Researcher: The target is a DUF2470 domain-containing protein from Nocardioidaceae.

Target sequence: MESTPRIARSILSCPRGGNVVIDGIPYSMEELEMQGFADDGGRPTFLCPPEQRMAYAGRRGSHVVLVLQGALGDREAVRLTGTLRWLRTDACTCCETEWEEVVMDVSHVMLVRPTGEAVPIPLDAFTDRDLDLNDGVIHRNQDHLNNHHGNELREAVATRSYIPVESILAAQITGLCADGFDFQWVDEHGAHSARTTFDRPARTPEDLVAGVRKALAAEIC

Starting minibinder sequence: SKEEKYRKIALEGIAEAFKVHGGIKNPEEFYEEALKFVEEKFKNENLDDLDPDKVLEIFQKALQ

Backbone model:
């Protein structure tokens, strides 16, 4: 079974939703209108528009409580306590859009069970880089590939199976994991399953993405 | 031909169900769900002659 720190990191990596309490005032993640949210080794990172509430909170070093609900499993939540810190203003060189990068310096971590039981997690365990690759990262990448790279998957199936890509009506990754992925497709003969194994098992999220890129022979996010 | 058109429409319905459900996890459960998509495709084409046994035959040959 997954350890408590790994479960908590998986939730941080793929949250369904959440709330942020900034200096005692609660906000939903939707209200904050963030451009992005990421996990950097157990450190939540927020990308937000200039002059937005989160950016000001980061510059002030506000106290924050972040509660995230998991997208997977039994509806567990993770609660993080700490302070916000502004890092930098970044910009896209092609569209000139600016955003503020704000991180959370985490001081306390709790896993909240569906029963309401709160389980403390040692910070050193939560920030262990061996947890960077987790079920949340895997689920997020599988969803992204299926939602945004279906054509690349169809092309890879066509090449592998020596059939015209036009004959493939749909293709899906059905089981991404550290050592490869299972996939299925539908063509004029029906539904088919196959598996591709990576050259090396992925140990990091970057390894996972690189393995998929190589297996699909395609540029993906 | 009429049979080729039938098969194409049935496969398009199966493919649509496949996309919505993210693949096939349980073939029997998937087939029951897929029939709903195929049925809708036939209605949209004004074809009232859905034959579940033909759709099942198309699907089962693919699972070999």
């Amino acid at each position: 079974m997954e350890s408590t720190p790994r479960i908590a990191r998986s939730i941080l990596s793929c949250p369904r939703g959440g709330n942020v309490v900034i200096d005692g005032i609660p906000y939903s993640m939707e209200e904050l209108e963030m451009q992005g949210f990421a996990d950097d080794g157990g450190r939540p990172t927020f990308l937000c528009p200039p002059e937005q509430r989160m950016a000001y909170a980061g510059r002030r070093g506000s106290h924050v409580v972040l509660v995230l609900q998991g997208a997977l499993g039994d509806r567990e939540a993770v609660r993080l306590t700490g302070t916000l810190r502004w890092l930098r203003t970044d910009a896209c060189t092609c569209c000139e859009t600016e955003w503020e990068e704000v991180v959370m310096d985490v001081s306390h971590v709790m896993l909240v069970r569906p029963t309401g039981e709160a389980v403390p997690i040692p910070l050193d365990a939560f920030t262990d880089r061996d947890l960077d690759l987790n079920d949340g990262v895997i689920h997020r990448n599988q969803d992204h590939l299926n939602n945004h790279h279906g054509n690349e998957l169809r092309e890879a199936v066509a090449t592998r199976s020596y059939i015209p890509v036009e004959s493939i009506l749909a293709a899906q990754i059905t089981g991404l994991c550290a050592d490869g992925f299972d996939f299925q497709w539908v063509d004029e003969h029906g539904a088919h399953s196959a598996r591709t194994t990576f050259d090396r098992p992925a140990r990091t999220p970057e390894d996972l993405v690189a393995g998929v890129r190589k297996a699909l022979a395609a540029e993906i996010c | 031909s009429k049979e080729e058109k039938y098969r194409k429409i049935a496969l398009e319905g199966i493919a649509e169900a496949f996309k919505v459900h993210g693949g096939i996890k349980n073939p029997e459960e998937f087939y029951e769900e897929a029939l709903k998509f195929v049925e809708e495709k036939f209605k949209n084409e004004n074809l009232d002659d859905l034959d579940p046994d033909k759709v099942l035959e198309i699907f089962q040959k693919a699972l070999q």

Modeller: The structures and binding changes discussed here are all predictions, not measurements.

Researcher: Phe18, in the binder's first helix, rests against the target's Ala170, Ala171, Gln172, Gln184, Trp185 and Val186. Would swapping the starting design for the Phe18Leu variant improve our hit?

Modeller: Yes, a large predicted improvement. Leucine keeps those contacts except Ala171 and Val186. Elsewhere, binder Arg7 gains a hydrogen bond to the target's His189 backbone, and binder Leu11 and Ala15 reach target Gly190 and Val186, respectively, though binder Ile24 loses its backbone hydrogen bond to target Gln184. A smaller hydrophobic residue may let the helix settle better against the target's strands. This variant becomes the template, the design we build on.

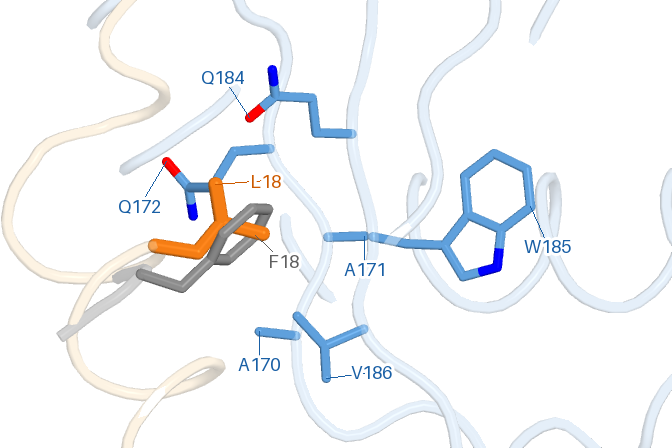
Phe18Leu, with the old side chain gray, the new one orange, and target Ala170, Ala171, Gln172, Gln184, Trp185 and Val186 blue. These views use one predicted model apiece and draw its polar contacts as dashes; the text counts only contacts that most of the models share.

Researcher: Ile14, in the same binder helix, only grazes target Val186. True or false: the Ile14Leu variant binds less tightly than the template.

Modeller: False; it is predicted to bind more tightly. Leu14 packs against Val186, binder Ile24 regains its hydrogen bond, and binder Pro27 and Tyr31 meet target Ala191 and Gly190, respectively. Binder Arg7 loses its bond to target His189. Branching farther from the backbone probably suits both the helix and this nonpolar patch. The template now carries Phe18Leu/Ile14Leu.

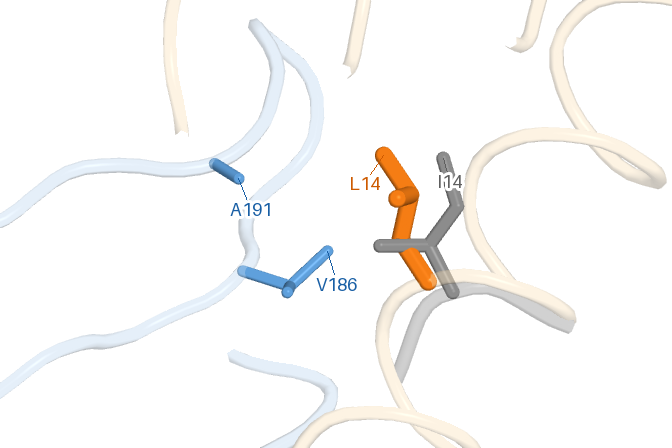
Ile14Leu beside target Val186 and Ala191.

Researcher: Glu4, early in the binder's first helix, has no lasting target contact. Would one anticipate the Glu4Lys variant to bind less well than the template?

Modeller: No, comparable binding is anticipated. Lysine makes no steady contact either, so the reversed charge probably lies too far away to matter. The template keeps Glu4.

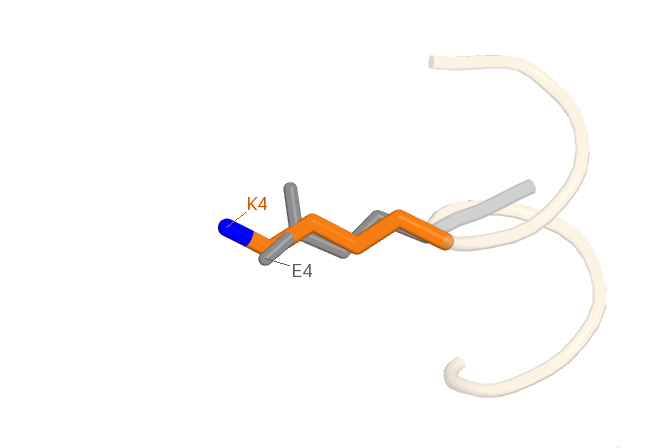
Glu4Lys, with no target residue near enough to draw.

Researcher: Binder Glu16, farther along that helix, also lacks a steady partner on the target. Would the Glu16Lys variant be a stronger or a weaker candidate?

Modeller: Neither; it seems equivalent in the predictions. Although its neighbour Ala15 is in the interface, Lys16 finds no partner, presumably because it faces solvent. The template is unchanged.

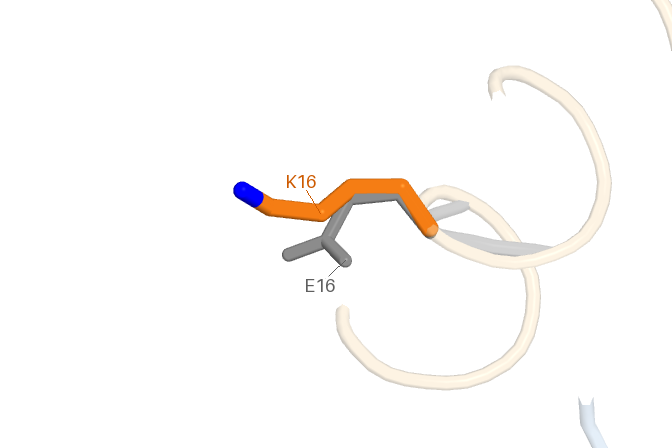
Glu16Lys, with no target residue within drawing range.

Researcher: Asn26, in a binder loop, doesn't consistently touch the target. What's the likely effect of Asn26Asp?

Modeller: Likely no real change in predicted binding. Aspartate is similar in size and also stays unengaged, so its charge seems to have little to act on. Asn26 stays.

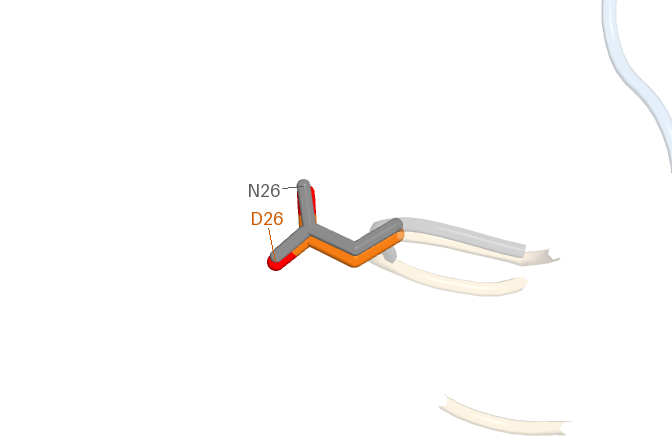
Asn26Asp, with no target residue close enough to show.

Researcher: Tyr31, in the binder's second helix, lies against target Gly190. True or false: compared with the template, Tyr31Lys changes binding very little.

Modeller: False; predicted binding deteriorates sharply. Lysine hydrogen-bonds to the target's His189 backbone, but the Gly190 packing goes, as does the template's contact between binder Leu11 and target Val186. Glycine leaves backbone exposed for a ring to cover, and a hydrogen bond competing with water is probably poor compensation. We keep Tyr31.

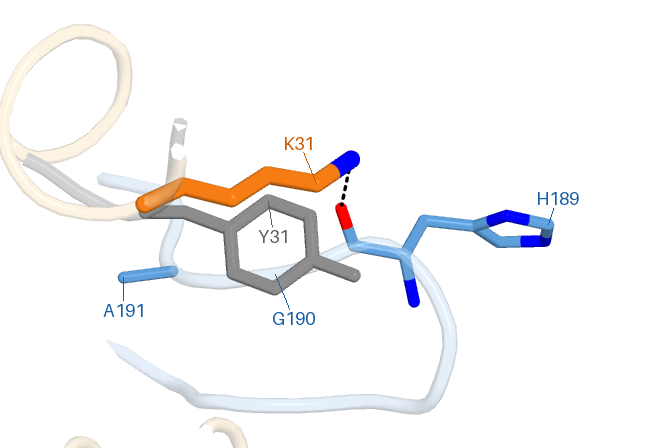
Tyr31Lys beside target His189, Gly190 and Ala191.

Researcher: Binder loop residue Ile24 hydrogen-bonds through its backbone to target Gln184. Would swapping the template for the Ile24Met variant improve our hit?

Modeller: No, it's predicted to be a lateral change. Methionine preserves the bond and adds packing against target Ala191, without evident benefit. Either hydrophobic side chain seems able to support the loop, and the template retains isoleucine.

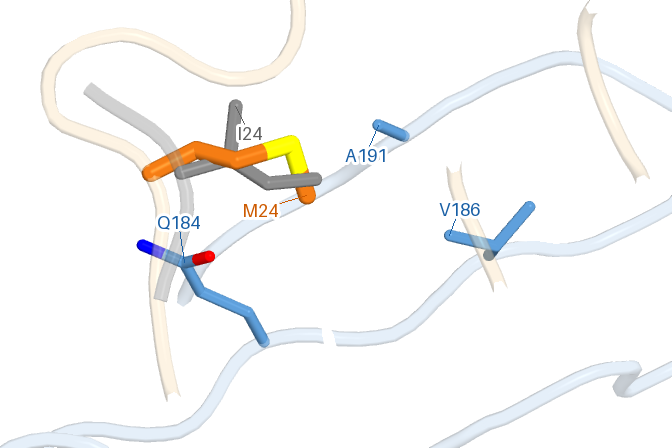
Ile24Met with target Gln184, Val186 and Ala191.

Researcher: Next door, binder Gly23 just brushes target Thr174 and Gln184. True or false: the Gly23Leu variant binds less tightly than the template.

Modeller: True, it is predicted to bind far less tightly. No reliable bound arrangement emerges, so its contacts are unknown. Leucine may crowd the target, or the loop may need backbone angles that glycine adopts most easily. Gly23 remains.

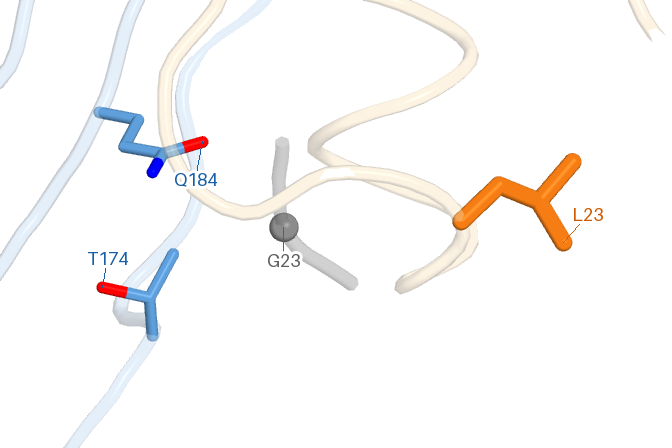
Gly23Leu, laid onto the template's pose, near target Thr174 and Gln184.

Researcher: Glu28, in the binder's second helix, skims target Ala191, His192 and Ser193. Would one anticipate the Glu28Tyr variant to bind less well than the template?

Modeller: Yes, weaker binding is anticipated. Tyrosine makes only glancing contact with Ala191 and His192, while binder Leu11 comes away from target Val186. The ring might nudge the binder out of position, but the local contacts don't explain the loss. Glu28 stays.

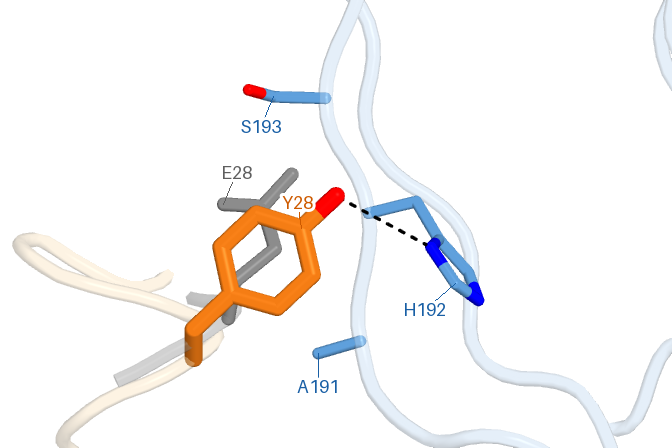
Glu28Tyr beside target Ala191, His192 and Ser193.

Researcher: The template's Leu18 sits against target Ala170, Gln172, Gln184 and Trp185. Would the Leu18Lys variant be a stronger or a weaker candidate?

Modeller: Much weaker, the predictions suggest, and it cannot be placed on the target with confidence. Burying lysine here would probably strip water from its charge without supplying an acidic partner. We keep leucine.

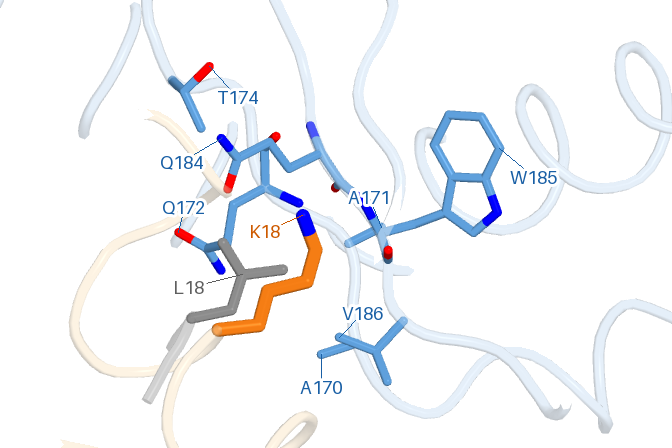
Leu18Lys, laid onto the template's pose, with target residues including Ala170, Gln172, Gln184 and Trp185.

Researcher: Leu11, in the binder's first helix, packs against target Val186, Glu188 and Gly190. What's the likely effect of Leu11Asn?

Modeller: Likely a loss in binding, as modelled. Asparagine trades that packing for a hydrogen bond to the Glu188 backbone. Nonpolar coverage of this turn in the target appears to be worth more than the polar link, so Leu11 is retained.

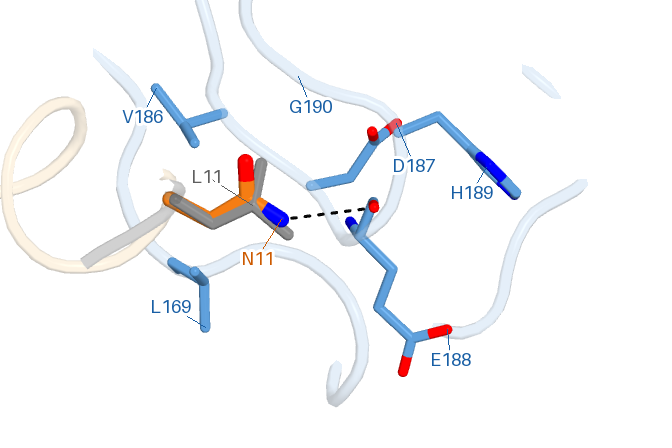
Leu11Asn with target Leu169 and the stretch from Val186 to Gly190.

Researcher: Back to binder Ile24, with its backbone bond to target Gln184. True or false: compared with the template, Ile24Gln changes binding very little.

Modeller: False; computed binding deteriorates greatly. The bond disappears, and glutamine merely grazes target Thr174. Binder Leu11 loses target Val186 and Gly190, and binder Pro27 loses target Ala191. Since methionine is tolerated, a hydrophobic side chain may be what positions this loop, even though the bond itself comes from the backbone. Ile24 stays.

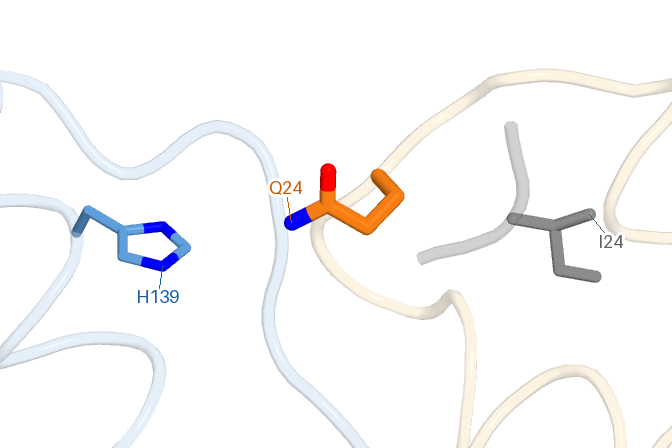
Ile24Gln, with the template binder laid onto the variant's pose and target His139 drawn.

Researcher: Binder Leu14 leans on target Val186. Would swapping the template for the Leu14Phe variant improve our hit?

Modeller: No, a predicted setback. Phenylalanine touches both Val186 and Ala191 on the target, while binder Pro27 shifts from Ala191 to target Gln184. The ring may displace its neighbours, so wider contact need not mean better fit. Leucine, which also outperforms isoleucine here, remains.

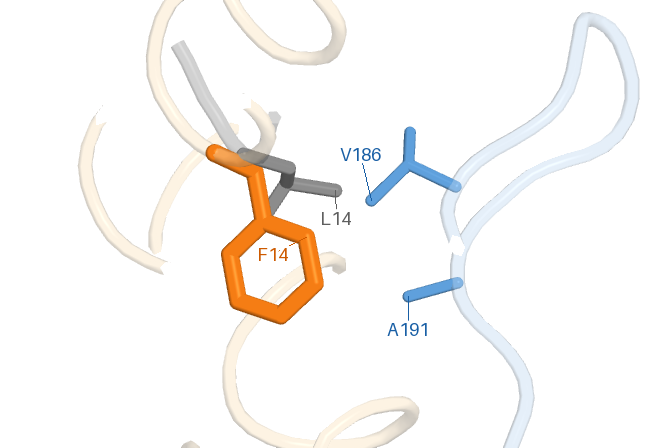
Leu14Phe beside target Val186 and Ala191.

Researcher: Ala15, in the binder's first helix, nestles against target Leu169 and Val186. True or false: the Ala15His variant binds less tightly than the template.

Modeller: True, much less tightly by prediction, with no trustworthy pose to inspect. Histidine is probably too bulky for the space where alanine's methyl group meets those hydrophobic side chains. The template is unchanged.

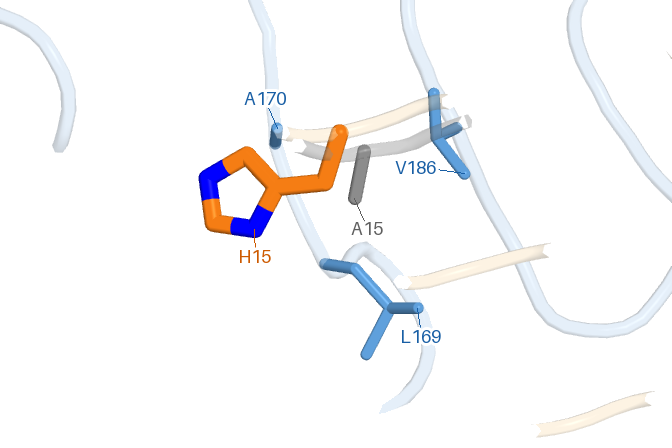
Ala15His with target Leu169, Ala170 and Val186.

Researcher: Ala15Tyr replaces that same methyl contact with target Leu169 and Val186. Would one anticipate this variant to bind less well than the template?

Modeller: Yes, far weaker binding is anticipated, and its placement is uncertain too. Tyrosine offers more nonpolar surface than histidine yet also fares badly, which points to size as the likely problem. Alanine stays.

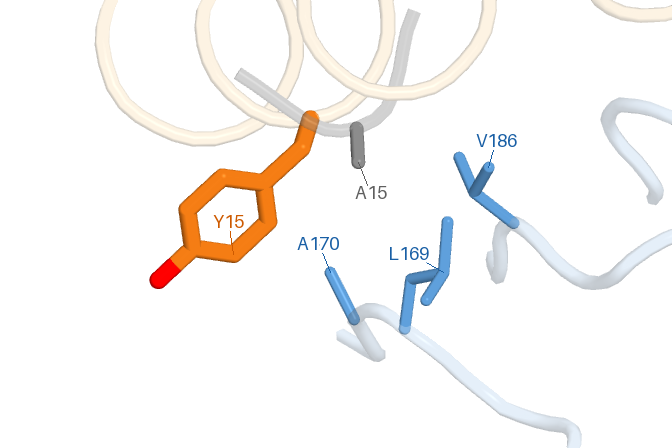
Ala15Tyr with target Leu169, Ala170 and Val186.

Researcher: Consider binder Leu18 again, against target Ala170, Gln172, Gln184 and Trp185. Would the Leu18Tyr variant be a stronger or a weaker candidate?

Modeller: Much weaker, it seems from the predictions, which yield no dependable bound structure. Together with phenylalanine and lysine, this suggests a site that prefers a medium-sized aliphatic side chain to a ring or a charge. Leu18 is kept.

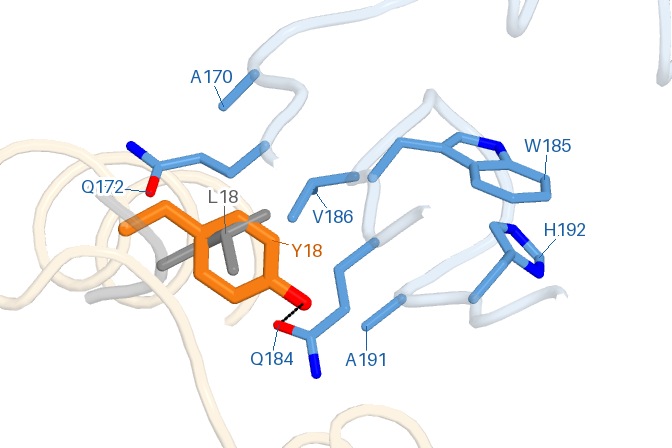
Leu18Tyr, laid onto the template's pose, with target residues including Ala170, Gln172, Gln184, Trp185 and Val186.

Researcher: Which design is best overall?

Modeller: Phe18Leu/Ile14Leu, which is predicted to bind far better than the start, with moderate confidence in its modelled interface.

Its sequence is: SKEEKYRKIALEGLAEALKVHGGIKNPEEFYEEALKFVEEKFKNENLDDLDPDKVLEIFQKALQ

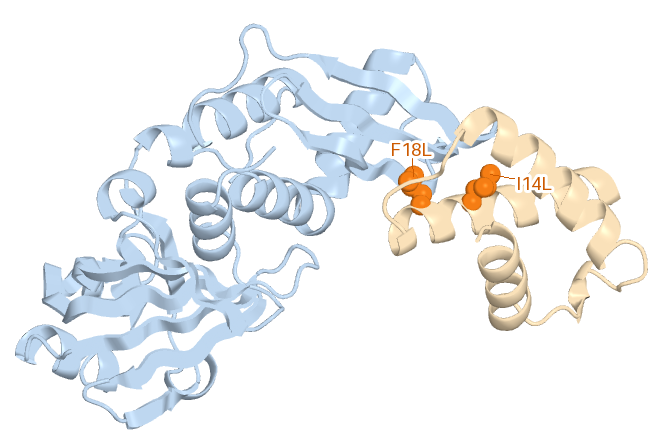
The final complex, with the target pale blue, the binder pale orange and the Phe18Leu/Ile14Leu side chains as orange spheres.

Researcher: What does this target want from a binder?

Modeller: The predictions favor a closely fitted hydrophobic helix face against the target's strands. On the binder, that means leucine at 11, 14 and 18, covering the target surface around Val186 and Ala170, and a small alanine at 15 against target Leu169 and Val186. Binder Arg7 bonds to the target's Glu188 backbone, binder Lys19 touches target Ala170, and binder Pro27 meets target Ala191 and His192, though no substitution tests them.

They also favor glycine at binder position 23, isoleucine or methionine at 24 with its backbone bonded to target Gln184, and tyrosine at 31 over target Gly190. The charge changes at binder positions 4, 16 and 26 make little predicted difference. What the predictions disfavor is rings at 14, 15, 18 or 28, bulk at 23, and polar or charged replacements at 11, 18, 24 or 31, even when these bring a new hydrogen bond.